Researcher: How does a helical binder grip a surface where acidic and basic side chains sit among hydrophobic ones and exposed loop backbone? That is the problem posed by the calponin-homology domain of Arabidopsis thaliana kinesin-like protein KIN-14K.

The target sequence is: KQGHQSLVEWLNETLPYLNLPWEASEEELRACLVDGTVLCNLLNQLSPGSMRMGGSFEPGCVNIERFLAAMDEMTLPRFEVSDLEQGDMIRVIQSLKALKASFS

The starting minibinder, 73 residues long, is: SELEEIEEAERELRRSFDRIVENYLDSLAEIRRRFGGSPRGRRELARLVADFRAEEREYIRRRDELRRRRARQ

Structure prediction before any mutation:
Amino acid sequence: KQGHQSLVEWLNETLPYLNLPWEASEEELRACLVDGTVLCNLLNQLSPGSMRMGGSFEPGCVNIERFLAAMDEMTLPRFEVSDLEQGDMIRVIQSLKALKASFS
Amino acid sequence: SELEEIEEAERELRRSFDRIVENYLDSLAEIRRRFGGSPRGRRELARLVADFRAEEREYIRRRDELRRRRARQ
């Protein structure tokens, strides 16, 4: 849990509009990510044009599934939509750390 | 107590899976470095990915068992 502060820093650098506190809790991360638009925005920022945005008009699970499909294609660790919805953040954080490492 | 035992098992499961993920990412980078997109690289990657997906399924299975134990408390 305490080891995700570099992930928060990376999120804020990649998407400055997030402005997450550097001590953001797992729940603050979950709340930020749960509608899926941040996850899709991350991919578009890291690999422009790689993903068609569903936008905030779609259900959060659709946006999250698009992110997960991209993670599968990149052979990166994934999580389940239910993990994010239920606050089981272990795999979510690992997935994002792996994404960070892949583009570092 | 039973709750303490469950919590310790959860921590061990987390640490074990963290190591599996780290090893997977290291292996992925090594395959790409040594073989790139060559036919051998693609074969090595396919095997690595299949093994990792099996580890993911095992992690989920163990996590769900611990959740069931916790729910019985």
């Amino acid at each position: 849990k305490q080891g995700h502060q570099s992930l928060v820093e990376w999120l804020n650098e990649t998407l400055p509009y997030l402005n997450l506190p550097w001590e953001a809790s797992e729940e603050e991360l979950r709340a930020c990510l749960v509608d899926g638009t941040v996850l899709c925005n991350l991919l578009n920022q890291l690999s422009p044009g790689s993903m068609r945005m569903g936008g905030s008009f779609e259900p959060g699970c659709v946006n999250i599934e698009r992110f997960l499909a991209a993670m599968d294609e990149m052979t990166l660790p994934r999580f389940e939509v239910s993990d994010l919805e239920q606050g089981d953040m272990i795999r979510v954080i690992q997935s994002l750390k792996a994404l960070k490492a892949s583009f570092s | 107590s039973e709750l303490e035992e469950i919590e310790e098992a959860e921590r061990e499961l987390r640490r074990s899976f963290d190591r599996i993920v780290e090893n997977y990412l290291d292996s992925l980078a090594e395959i790409r470095r040594r073989f790139g997109g060559s036919p051998r690289g693609r074969r090595e990657l396919a095997r690595l990915v299949a093994d990792f997906r099996a580890e993911e399924r095992e992690y989920i299975r163990r996590r769900d068992e611990l959740r069931r134990r916790r729910a019985r408390q």

Modeller: It has to match shape and charge together. Every structure and outcome here comes from computation, with nothing measured experimentally.

Researcher: The start is the current lead, and each trial swaps binder residues. E56, on helix 2, grazes target P77, R78 and R91. True or false: E56Y costs predicted binding.

Modeller: True, a great deal. No reliable pose emerges. Losing an acid near arginines may hurt, as may the ring's bulk.

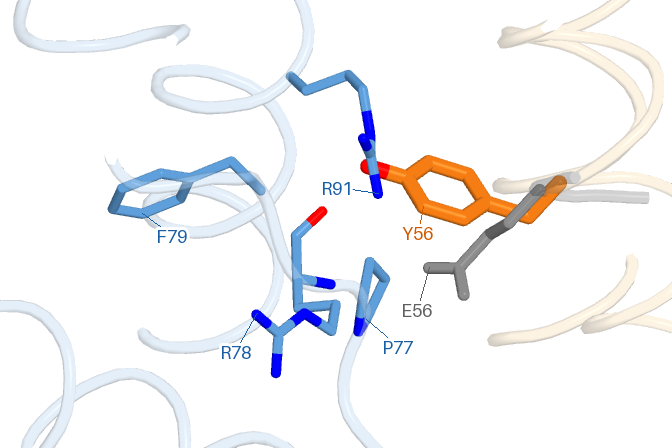
E56Y overlaid on the earlier pose, with the old side chain gray, the new one orange, and target P77, R78, F79 and R91 blue. Throughout, dashed lines are the polar contacts of just the one model drawn; only those that persist from model to model count as bonds in the text.

Researcher: R63, on helix 2, forms salt bridges with target D83 and D88, close to the like-charged target R91. Is R63E affinity-enhancing, affinity-reducing or neutral?

Modeller: Strongly affinity-reducing, as predicted, with no dependable placement. The reversed charge probably repels those aspartates.

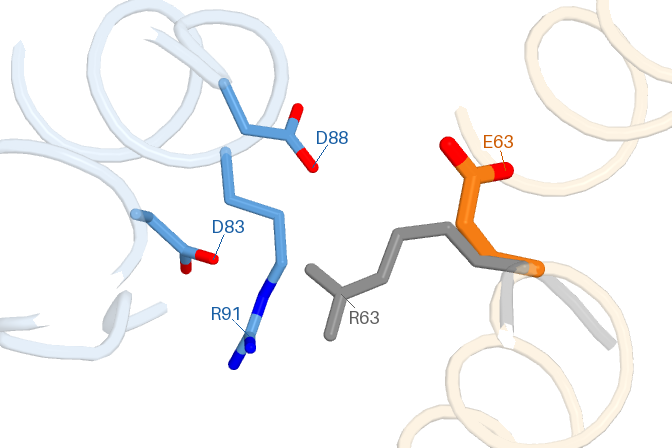
R63E overlaid on the earlier pose, with target D83, D88 and R91.

Researcher: Would E56H, at that light contact with target P77, R78 and R91, make a stronger or weaker binder?

Modeller: Much weaker in the prediction, and the pose is uncertain. Histidine also trades the negative charge for a ring, so either change could be responsible.

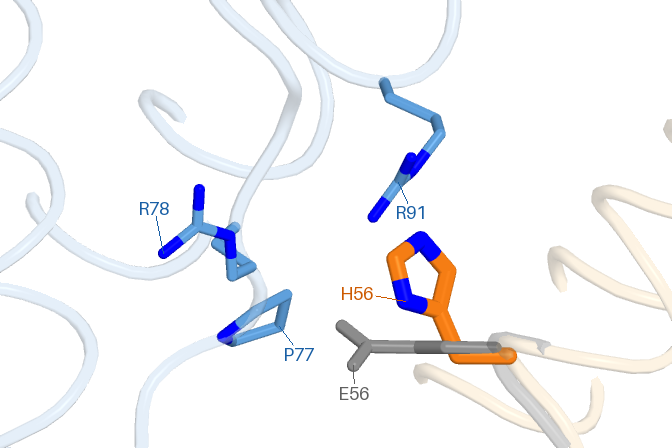
E56H overlaid on the earlier pose, with target P77, R78 and R91.

Researcher: V21, on helix 1, brushes target P77 and Q94. Is V21L an upgrade?

Modeller: No, a large predicted downgrade, without a trustworthy pose. There may be too little room for the longer leucine.

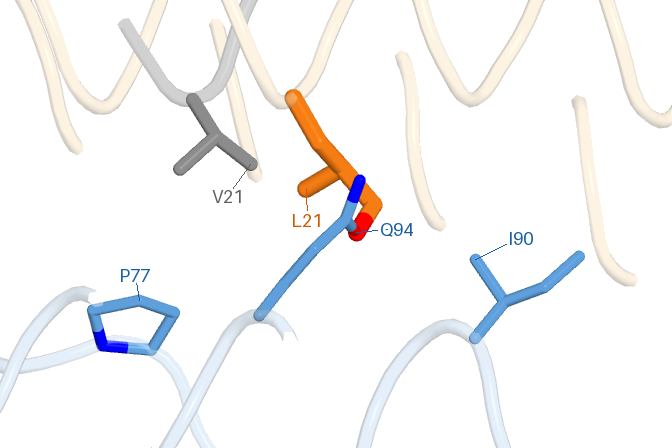
V21L with target P77, I90 and Q94.

Researcher: L25, on helix 1, rests against target A98. True or false: L25F costs binding.

Modeller: True, predicted binding falls sharply, and the docking is unresolved. Perhaps a rigid ring cannot fit where leucine does.

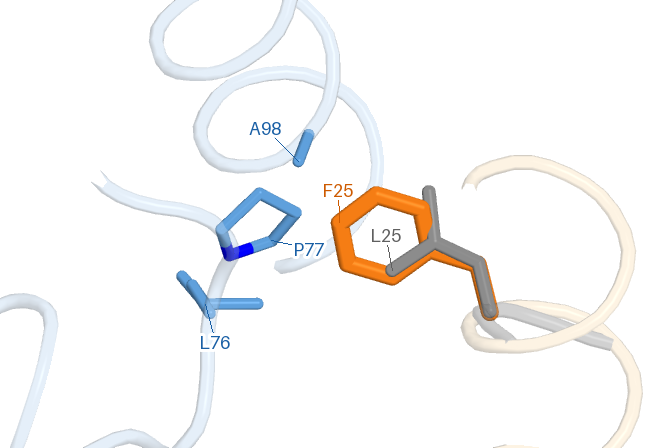
L25F overlaid on the earlier pose, with target L76, P77 and A98.

Researcher: R53, on helix 2, makes a salt bridge with target D72. How would you classify R53P?

Modeller: Plainly affinity-reducing in the model, with no settled pose. Proline cannot keep that bridge and probably disturbs the helix too.

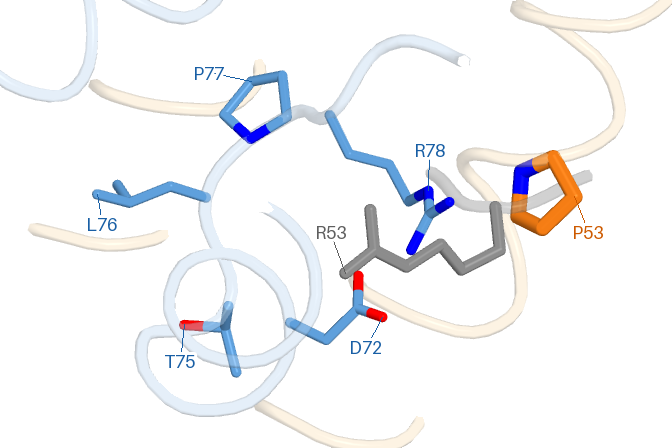
R53P with target D72, T75, L76, P77 and R78.

Researcher: Y59, on helix 2, lies against target R91. Stronger or weaker with Y59D?

Modeller: Predicted to be far weaker, with no reliable placement. Although aspartate could attract arginine, the ring's broad packing surface seems to matter more.

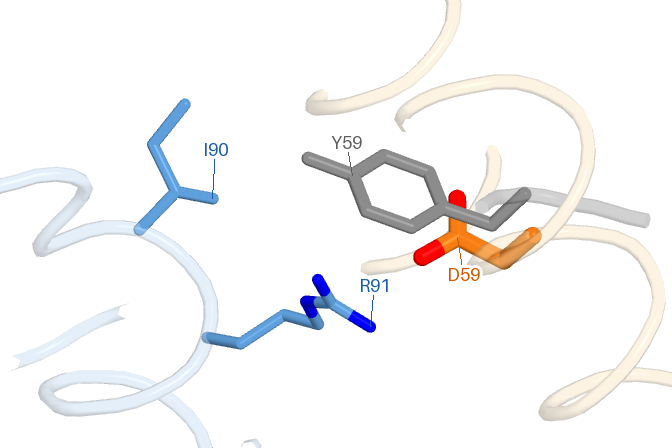
Y59D with target I90 and R91.

Researcher: R67, late in helix 2, has a salt bridge with target D88. Is R67A an upgrade?

Modeller: No, a sideways move in predicted binding, so the current lead keeps arginine. Alanine makes no lasting contact, suggesting that this bridge is dispensable.

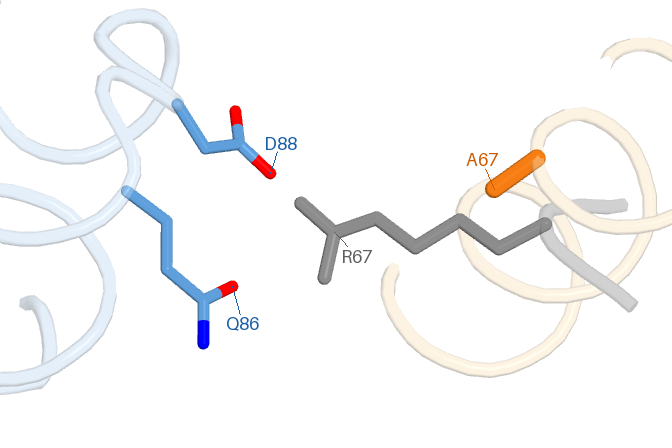
R67A with target Q86 and D88.

Researcher: R63Y replaces the arginine bridging target D83 and D88. True or false: it costs binding.

Modeller: True, the computed loss is large and the pose uncertain. With both tyrosine and glutamate faring badly, positive charge looks important here.

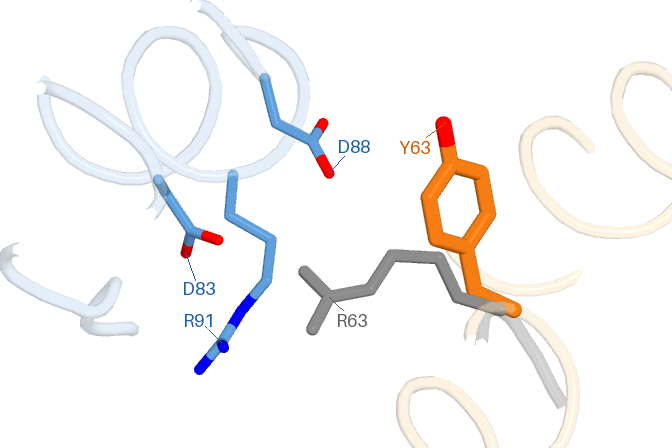
R63Y overlaid on the earlier pose, with target D83, D88 and R91.

Researcher: Classify E56F, again replacing the glutamate that skims target P77, R78 and R91.

Modeller: Predicted to be strongly affinity-reducing, with no convincing pose. Every ring tried here also removes the acid, so bulk and charge cannot be separated.

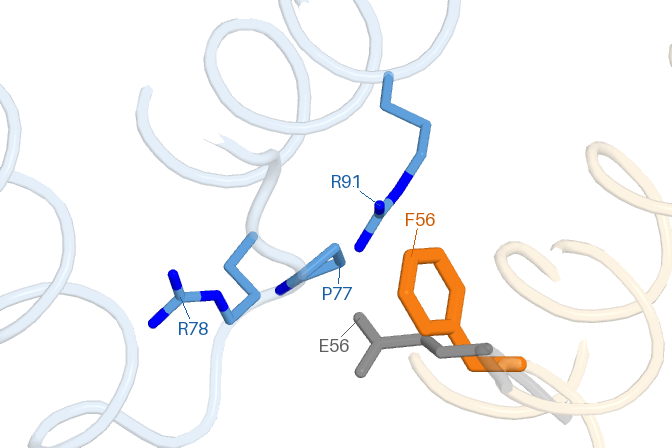
E56F overlaid on the earlier pose, with target P77, R78 and R91.

Researcher: R32, on helix 1, grazes target M74 and T75, while V49, on helix 2, sits against that threonine. Stronger or weaker with R32A+V49I?

Modeller: Much weaker, as modelled, and it has no dependable placement. Isoleucine might crowd the threonine, but either swap could be to blame.

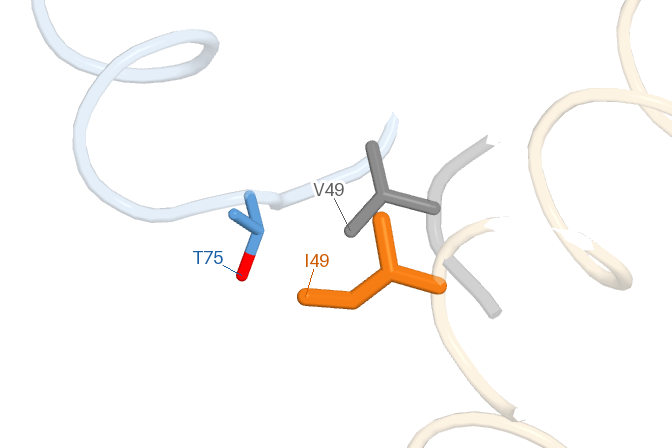
V49I with target T75.

Researcher: R53V+R63Y replaces the arginine paired with target D72 and the one paired with target D83 and D88. Is it an upgrade?

Modeller: No, a steep predicted downgrade, with the pose unresolved. Lost charge pairing is the likely cause, though R63Y is so damaging alone that valine's effect is unclear.

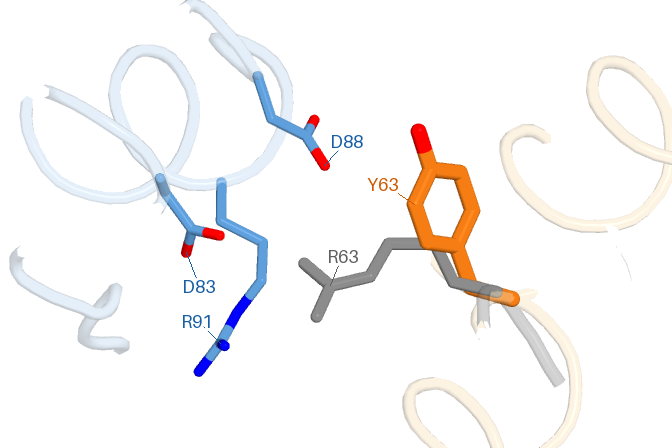
R63Y overlaid on the earlier pose, with target D83, D88 and R91.

Researcher: F17, on helix 1, only just reaches target R91. True or false: F17Y costs binding.

Modeller: False, it gains predicted binding and becomes the current lead. Tyrosine nestles against target I90, R91 and Q94. Its hydroxyl may suit this partly polar patch while the ring supplies the packing.

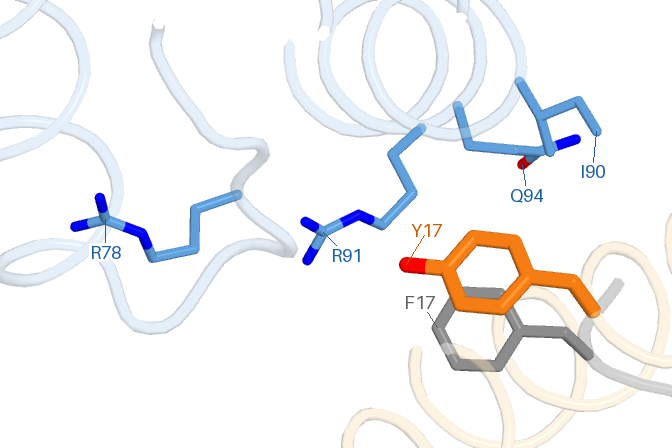
F17Y with target R78, I90, R91 and Q94.

Researcher: D18, on helix 1, hydrogen-bonds to target Q94, and I60, on helix 2, leans on target R91. Classify D18E+I60V.

Modeller: Affinity-enhancing in the prediction, so both join F17Y in the current lead. Binder E18 now packs against target Q94, and binder V60 only brushes target R91. Elsewhere, binder R53 and E56 gain hydrogen bonds to the backbone of target L76 and R78, respectively. Helix 2 may settle better against that loop, but neither swap can take the credit alone.

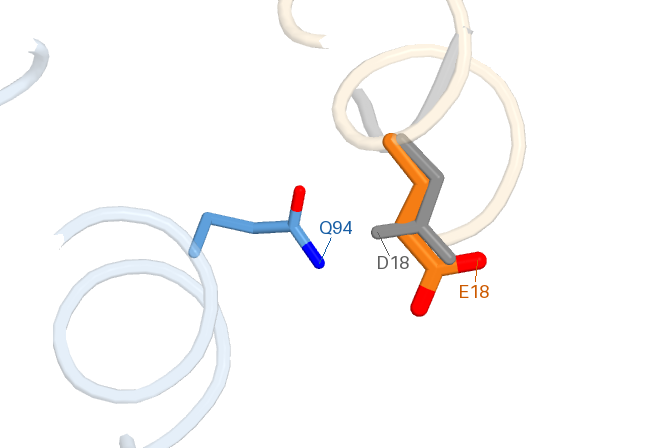
D18E with target Q94.

Researcher: Y24, on helix 1, hydrogen-bonds to the backbone of target T75, whereas E55, on helix 2, has no persistent contact. Stronger or weaker with Y24Q+E55A?

Modeller: Expected to be far weaker. Neither new residue holds a target contact. Glutamine probably cannot match tyrosine's reach to the backbone, although E55A may contribute.

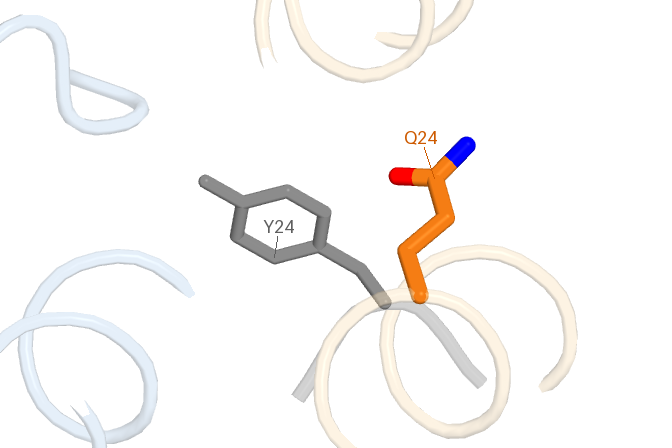
Y24Q, with the old binder overlaid on the new pose.

Researcher: In the current lead, R14 on helix 1 rests on target I90, while binder R67 hydrogen-bonds to target Q86 and pairs with target D88. Is R14K+R67M an upgrade?

Modeller: No, predicted binding is comparable, and neither swap is kept. Lysine still packs against target I90, and methionine merely grazes target Q86. Again the bridge from binder R67 appears optional.

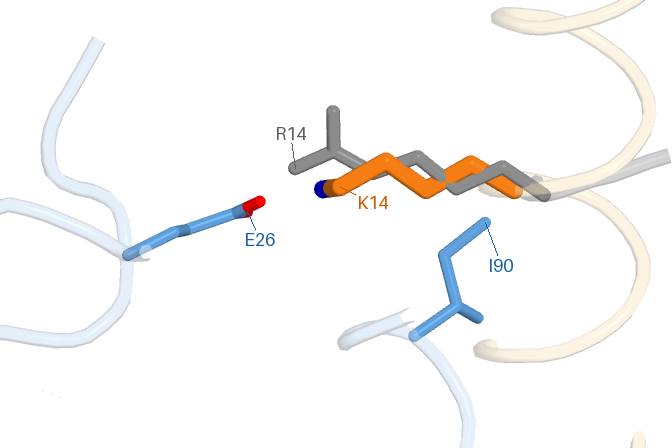
R14K with target E26 and I90.

Researcher: L28, on helix 1, lightly touches target T75. True or false: L28K costs binding.

Modeller: False, modelled binding improves, and the swap is kept. Lysine hydrogen-bonds to the backbone of target M74 and T75, and to that threonine's side chain. Its amine probably satisfies oxygens to which leucine offers nothing.

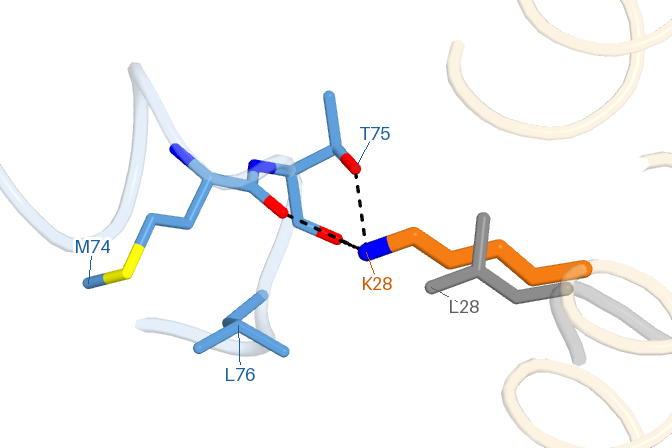
L28K with target M74, T75 and L76.

Researcher: Which design is best overall?

Modeller: The one carrying F17Y+D18E+L28K+I60V. It is predicted to bind far better than the start, with a confidently modelled interface.

Its sequence is: SELEEIEEAERELRRSYERIVENYLDSKAEIRRRFGGSPRGRRELARLVADFRAEEREYVRRRDELRRRRARQ

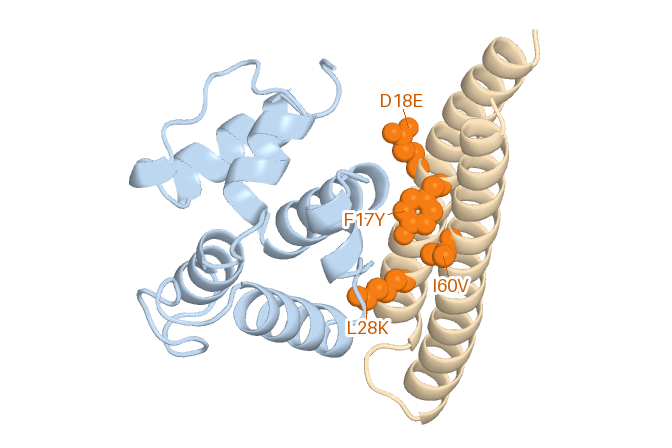
The whole final complex, with the target pale blue, the binder pale orange and the side chains changed from the start as orange spheres.

Researcher: What does this target want from a binder?

Modeller: The predictions favor hydrogen bonds to the target backbone from M74 to R78, supplied by binder Y24, K28, R53 and E56. They also favor positive charge facing the target's acids, most clearly binder R63 against target D83 and D88. Binder R53 pairs with target D72, though that bridge is never cleanly tested.

For packing, they favor tyrosines at binder positions 17 and 59 around target R91, and modest aliphatic side chains at binder positions 21 and 25. Binder V49 and F52 cover target T75 and P77, while binder E18 and V60 are supported only as a pair. Binder position 67 is tolerant, and position 14 appears to accept lysine.

Within the binder, the predictions argue against rings at 56, extra bulk at 21 or 25, proline at 53, aspartate at 59, losing the positive charge at 63 and, probably, giving up the tyrosine at 24.